The target is COP9 signalosome complex subunit 7a from Neoptera, possibly just one domain of it: MTNMKDSATTTASSSSNPLEQFVLLAKSAKGAAAMELIRQVLSAPGVHVFGELLDMPNIKELENGPNINYYRTLKLFAYGTYRQYLENKDQLLELSIAEKKKLQHLTIVTLATKLKVRFL

The starting binder is a nanobody of 114 residues: QVQLVETGGGLVQPGGSLRLSCTASGFTLSTYITTWYRQAPGKQRELVAVIYSIFGTTNYTDSVRGRFTISRDNTKNMVYLQMNSLKPEDTAVYYCNVLGNGSWGQGTQVTVSS

Co-folded model of the target and the binder:
Amino acid sequence: MTNMKDSATTTASSSSNPLEQFVLLAKSAKGAAAMELIRQVLSAPGVHVFGELLDMPNIKELENGPNINYYRTLKLFAYGTYRQYLENKDQLLELSIAEKKKLQHLTIVTLATKLKVRFL
Amino acid sequence: QVQLVETGGGLVQPGGSLRLSCTASGFTLSTYITTWYRQAPGKQRELVAVIYSIFGTTNYTDSVRGRFTISRDNTKNMVYLQMNSLKPEDTAVYYCNVLGNGSWGQGTQVTVSS
């Protein structure tokens, strides 16, 4: 009869889902680390859904401080459109060319999904 | 996707030390959040340590805090994991990666014999 520990707590699945990596780090990232996570997730290849990260407490804390532009920009990538970016630039991070392209692609998918739901 | 190479693994006694190295080709590690993960046989890969890119802030999973140190040498484009006071439960294949990369290297085996 072994007396081995009956569980080893894994801190998170380390699968090929790159948003999971950001969510895992966000559990303990505060201040500058949280801002850096947001900056890097916006440009991260293969990350196209942002709602889980946006809802993390340490990320939400940015909404209540001087770095709210990070929170607003992540929210824009989660639920917004490229048009909203153009209309609200003063309240958002300055986006790189790659980040703008990503937001434009996300916008097309969002609008296409809305059109599909409307016709069904 | 980017390629990273892990080295420095080996067999050590409990209480021993190892230093793992992570190198990258084709990009600069210092611009990315860099992580170490480990995977024991039959277990899911788990986060061990992180080093952030701007100020070099570090963080660790609770089971290694105080024993492991992640560090970076930007002139060599390398990230390290210094592992001290090693325990049998640290036995795993260790992987480094940059945050958001879905491709994993072969890793480096660390075995702590009891």

The site is a helical surface. The target's Phe22, Leu24, Leu25, Ala33 and Leu37 offer hydrophobic packing, while Gln21, Ser28, Glu36 and Gln40 offer hydrogen bonds. The nanobody meets it with all three CDR loops and some framework. Numbering is sequential along each chain, with no antibody scheme applied.

Every structure and outcome here is a computer prediction, and none comes from a binding measurement. In each trial, a script makes substitutions in the current lead, the best design so far.

## Trial 1: Y32R

The binder's Tyr32, in CDR1, only grazes the target's Gln40. Replacing it with arginine is predicted to be advantageous, and the variant becomes the current lead.

Arg32 makes no lasting contact. Nearby, the binder's Thr31 and Ile33 lose their backbone hydrogen bonds to Gln40, and Ile33 leaves the target's Leu37. The contacts do not explain the gain.

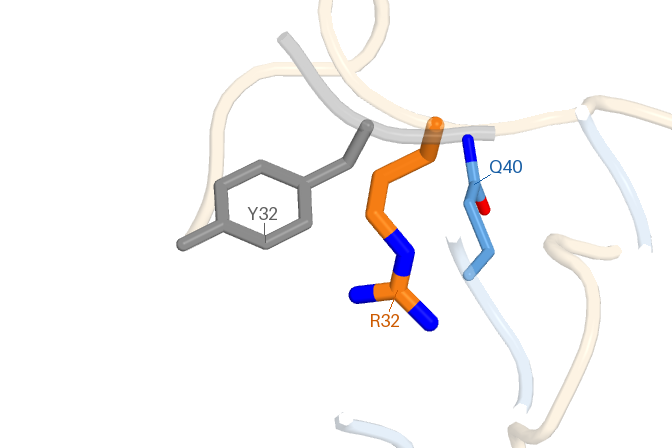
Y32R beside Gln40, with the old side chain in gray, the new one in orange and target residues in blue. Throughout, dashed lines are the polar contacts of just the one model drawn; the text goes by what most predictions agree on, which may be fewer bonds.

## Trial 2: I33Y, L99V, G102N

The binder's Ile33 rests against the target's Glu36 and Gln40. In CDR3, Leu99 covers the target's Gln21, Phe22 and Leu25, while Gly102 has no regular partner. Together, the substitutions are predicted to be severely damaging.

No reliable pose emerges. A bulkier ring at 33 or a shorter side chain at 99 could spoil the packing, but the effects cannot be separated.

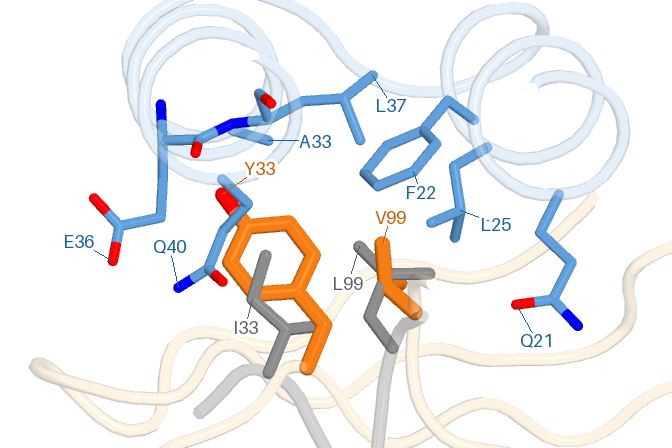
I33Y and L99V with the target's Gln21, Phe22, Leu25, Glu36, Leu37 and Gln40.

## Trial 3: G102S

This time the binder's Gly102, which has no stable target contact, changes alone. Serine is predicted to be tolerated, with no gain, so the current lead stays.

The pose moves, but Ser102 finds no partner either, which probably explains the indifference.

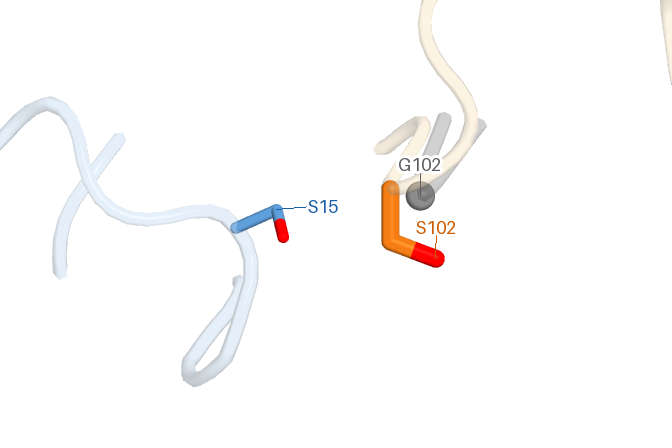
G102S near the target's Ser15, with the old binder laid onto the new pose.

## Trial 4: T35W, S53R, G100S

The binder's Thr35 sits against the target's Leu25, and Ser53 in CDR2 hydrogen-bonds to the target's Glu36 and Gln40. The backbone of Gly100, in CDR3, bonds to the target's Gln21. The variant is a far poorer predicted binder.

It cannot be placed with confidence. Each substitution enlarges a small interface residue, so crowding is plausible, though no single culprit is identified.

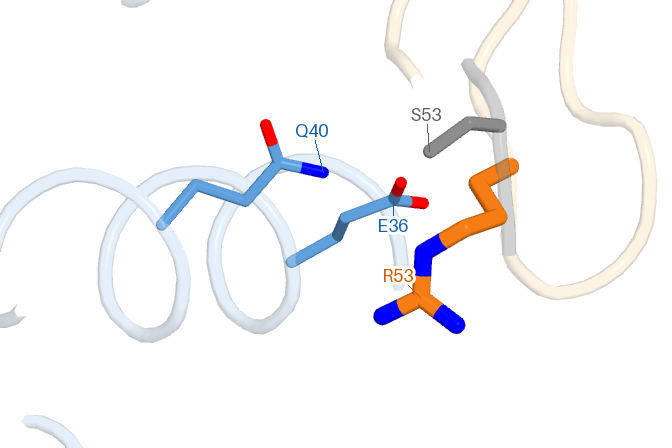
S53R with the target's Glu36 and Gln40.

## Trial 5: S53K

The binder's Ser53 bonds to the target's Glu36 through its backbone, and to Glu36 and Gln40 through its hydroxyl. Lysine here is predicted to be damaging.

The pose shifts and only the backbone bond survives. No salt bridge to Glu36 appears, so the new charge may be awkward to accommodate without a partner.

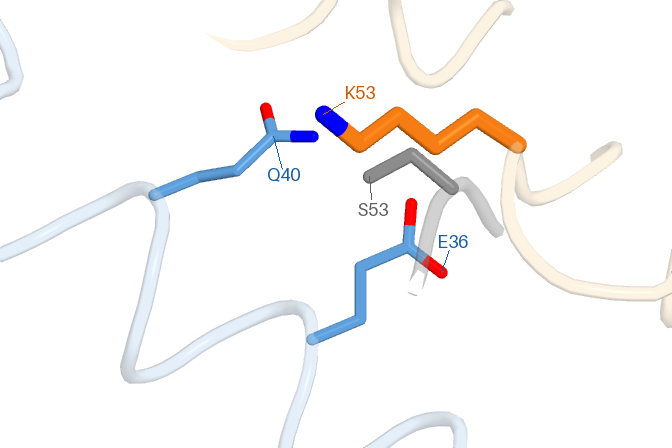
S53K alongside the target's Glu36 and Gln40.

## Trial 6: S53M

The same serine, with its bonds to the target's Glu36 and Gln40, now becomes methionine. The substitution is predicted to be tolerated, leaving the current lead in place.

Met53 also keeps only the backbone bond, and in the shifted pose the binder's Ile33 regains the target's Leu37. The hydroxyl therefore looks dispensable. Lysine's trouble may have been its charge, or the lack of this compensating packing.

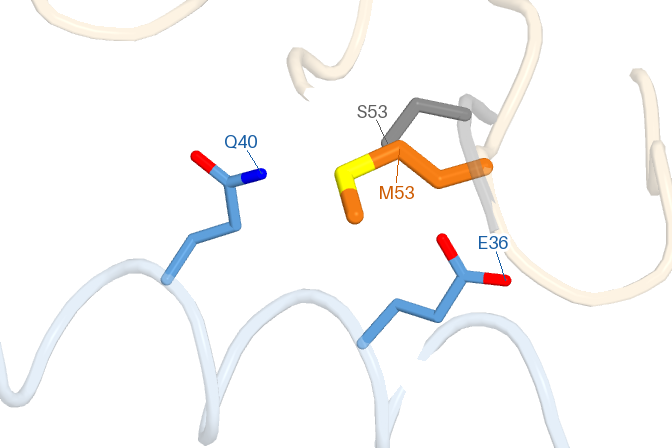
S53M next to the target's Glu36 and Gln40.

## Trial 7: Y52E, S53N, L99H

The binder's Tyr52 lies across the target's Ala33, Glu36 and Leu37. Ser53 bonds to Glu36 and Gln40, and Leu99 covers Gln21, Phe22 and Leu25. Changing all three gives a much poorer predicted binder.

No dependable pose is found. Glutamate could repel the target's Glu36, and histidine brings polarity to a hydrophobic patch, but neither is tested alone.

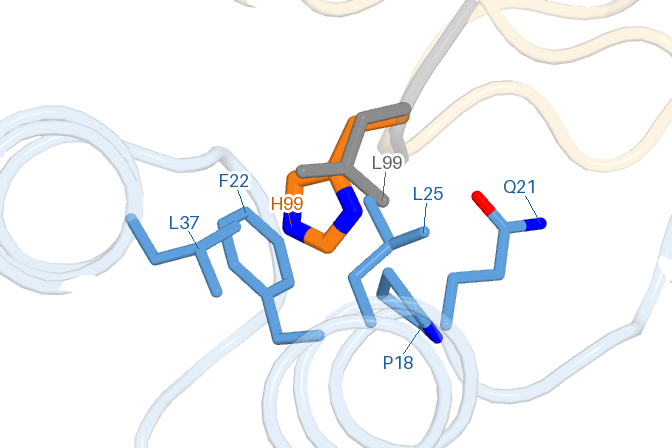
L99H laid onto the earlier design's pose, with the target's Pro18, Gln21, Phe22, Leu25 and Leu37.

## Trial 8: L99P

The binder's Leu99, which touches the target's Gln21, Phe22 and Leu25, becomes proline. This is predicted to be strongly advantageous, and the variant takes over as the current lead.

Pro99 keeps Phe22 and Leu25 but releases Gln21. As the pose adjusts, CDR1 engages more fully: Thr31's backbone and Arg32 bond to the target's Gln40, and Ile33 meets Leu37. Proline's compact ring restricts the backbone, so it may steady CDR3 while letting the neighboring loop settle.

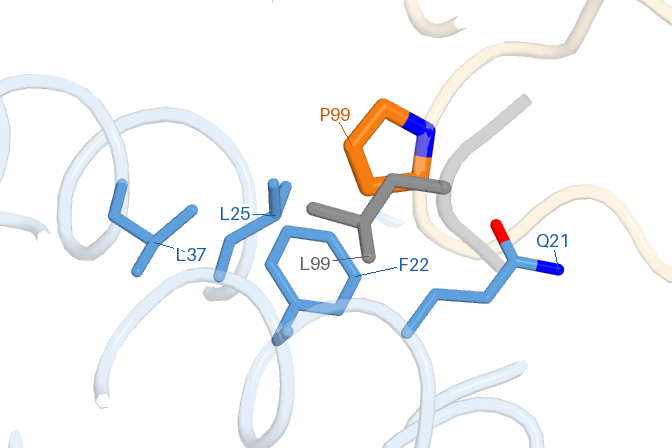
L99P among the target's Gln21, Phe22, Leu25 and Leu37.

## Trial 9: I33W

The binder's Ile33 now nestles against the target's Glu36, Leu37 and Gln40, with a backbone bond to Gln40. Tryptophan in its place is predicted to be highly damaging.

The variant has no trustworthy pose. The indole is probably too large for the space against the helix.

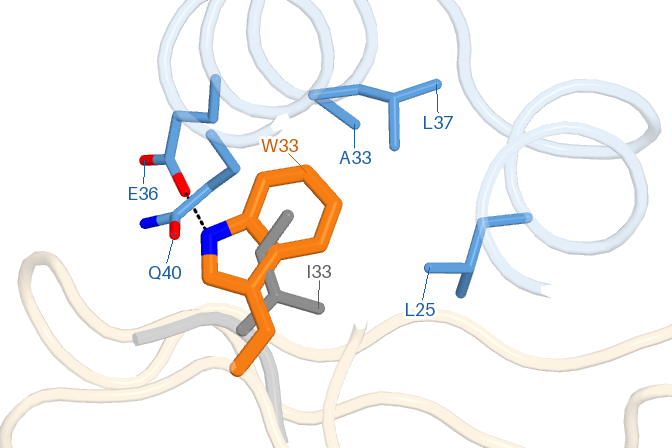
I33W with the target's Leu25, Ala33, Glu36, Leu37 and Gln40.

## Trial 10: I54V, F55R, G56N

In CDR2, Ile54 leans on the target's Glu36 and bonds to it through the backbone. Phe55 touches the target's Ala32, and Gly56 has no consistent contact. The variant is a better predicted binder, and all three substitutions enter the current lead.

Val54 preserves the Glu36 interactions, Arg55 only brushes Ala32, and Asn56 stays free. The new contacts are in the framework: Arg45 pairs backbones with the target's Ala12, and Asp62 bonds to the target's Asn3 and rests against Lys5. These may contribute, but no one substitution can take the credit.

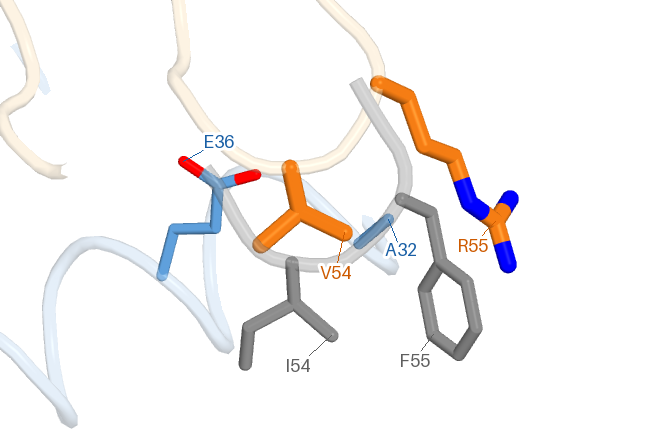
I54V and F55R beside the target's Ala32 and Glu36.

## Trial 11: T35A

The binder's Thr35, in contact with the target's Leu25, shrinks to alanine. The change is predicted to be tolerated, though it is not carried forward.

Ala35 no longer reaches the target, and the pose shifts. The binder's Tyr37, Arg45 and Leu47 lose the target's Leu24, Ala12 and Met4, respectively. Apparently these contacts are not essential.

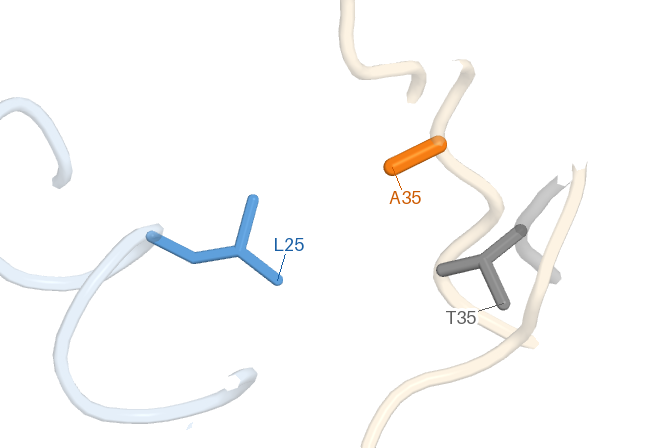
T35A near the target's Leu25.

## Trial 12: I33L

The binder's Ile33, set against the target's Glu36, Leu37 and Gln40, becomes its isomer leucine. The result is a poorer predicted binder.

Leu33 retains Glu36 and Gln40, including the backbone bond, but misses Leu37. Contacts with the target's Met4 and Ala12 also drop away. Since size is unchanged, isoleucine's branching near the backbone probably fits better.

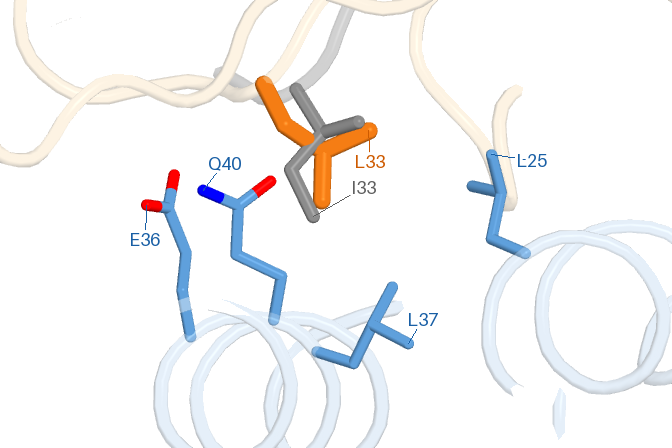
I33L with the target's Leu25, Glu36, Leu37 and Gln40.

## Trial 13: G102S

The binder's Gly102 still has no steady partner when serine is tried in the updated design. Again it is predicted to be tolerated, and the current lead is unchanged.

Ser102 also stays clear of the target, suggesting that this position contributes little.

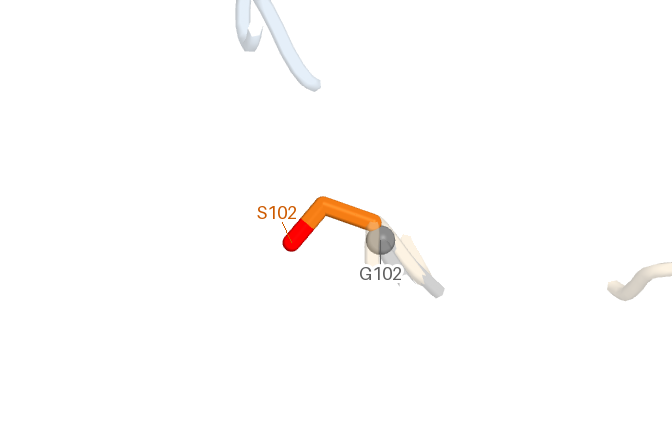
G102S, with no target residue close enough to be drawn.

## Trial 14: I33F

Phenylalanine replaces the binder's Ile33 against the target's Glu36, Leu37 and Gln40. It is predicted to be very damaging.

Phe33 touches all three and reaches Leu25, while the binder's Pro99 picks up Gln21. However, the backbone bond from 33 to Gln40 disappears, and the binder's Leu47, Tyr52 and Arg45 lose Leu25, Leu37 and Ala12, respectively. The ring seems to gain its contacts by displacing its neighbors.

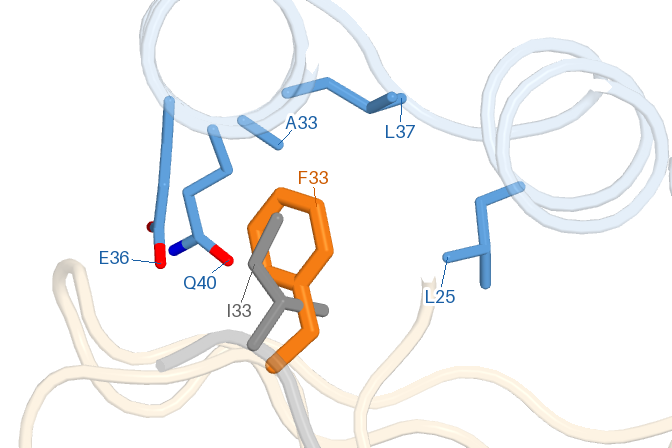
I33F among the target's Leu25, Ala33, Glu36, Leu37 and Gln40.

## Trial 15: V54F

The binder's Val54 meets the target's Glu36 through both packing and a backbone bond. Phenylalanine is predicted to be tolerated here, but does not displace the current lead.

Phe54 keeps the bond and packs against the target's Ala32 instead. The pose shifts, shedding contacts with Met4 and Ala12. The backbone bond persists with isoleucine, valine and phenylalanine, so it may matter more than the side chain.

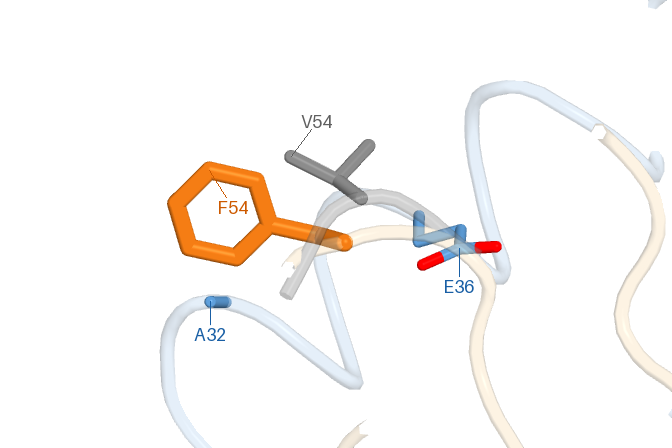
V54F beside the target's Ala32 and Glu36.

## Trial 16: Y52D, P99L, G100L

The binder's Tyr52 covers the target's Ala33, Glu36 and Leu37. Pro99 rests on Phe22 and Leu25, and Gly100's backbone bonds to Gln21. Replacing them yields a far poorer predicted binder.

The nanobody adopts a different pose, with Asp52 against the target's Leu25, Leu99 on Gln21 and Phe22, and Leu100 just skimming Pro45. Undoing the proline probably hurts, given trial 8, but the other substitutions may contribute too.

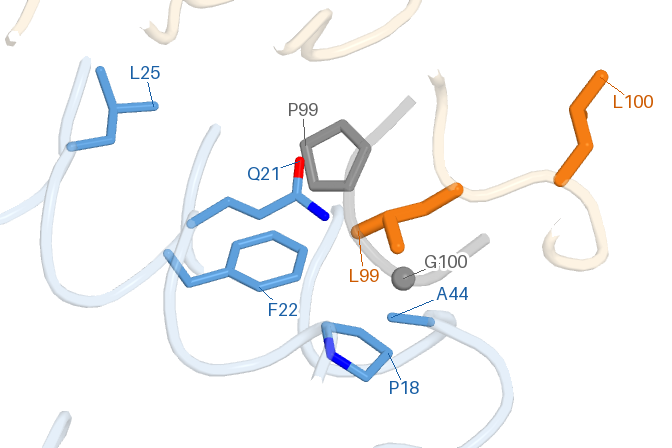
P99L and G100L with the target's Pro18, Gln21, Phe22, Leu25 and Ala44.

## What the target wants

The best design comes from trial 10 and carries Y32R, I54V, F55R, G56N and L99P. It is a far better predicted binder than the start, with a confidently modelled interface: QVQLVETGGGLVQPGGSLRLSCTASGFTLSTRITTWYRQAPGKQRELVAVIYSVRNTTNYTDSVRGRFTISRDNTKNMVYLQMNSLKPEDTAVYYCNVPGNGSWGQGTQVTVSS

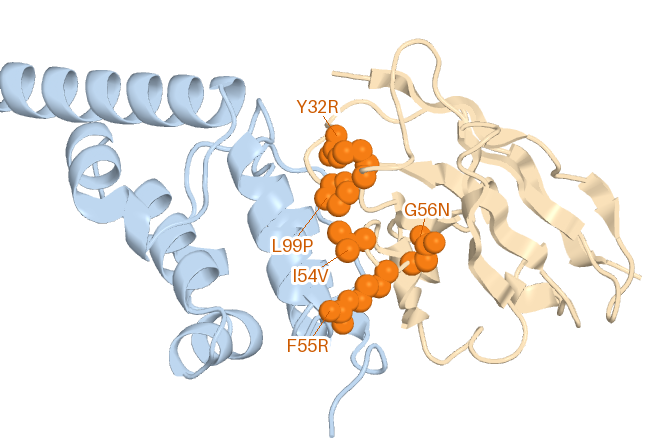
The final complex, with the target in pale blue, the binder in pale orange and side chains that differ from the start as orange spheres.

The predictions favor compact hydrophobic side chains at two binder positions: proline at 99, on the target's Phe22 and Leu25, and isoleucine at 33, against Glu36, Leu37 and Gln40. Arginine is preferred to tyrosine at 32 and bonds to Gln40 in the final model.

Around these, the binder's Leu47 and Val50 cover the target's Leu25, and Tyr52 spans Ala33 and Leu37. Backbone bonds join binder positions 31 and 33 to Gln40, 53 and 54 to Glu36, and 100 and 101 to Gln21. Tyr52 and Gly100 look worth keeping, although they were changed only in combinations.

The models leave room for alanine at 35, methionine at 53, phenylalanine at 54 and serine at 102. They argue against lysine at 53, leucine at 33 and, most strongly, aromatic bulk at 33.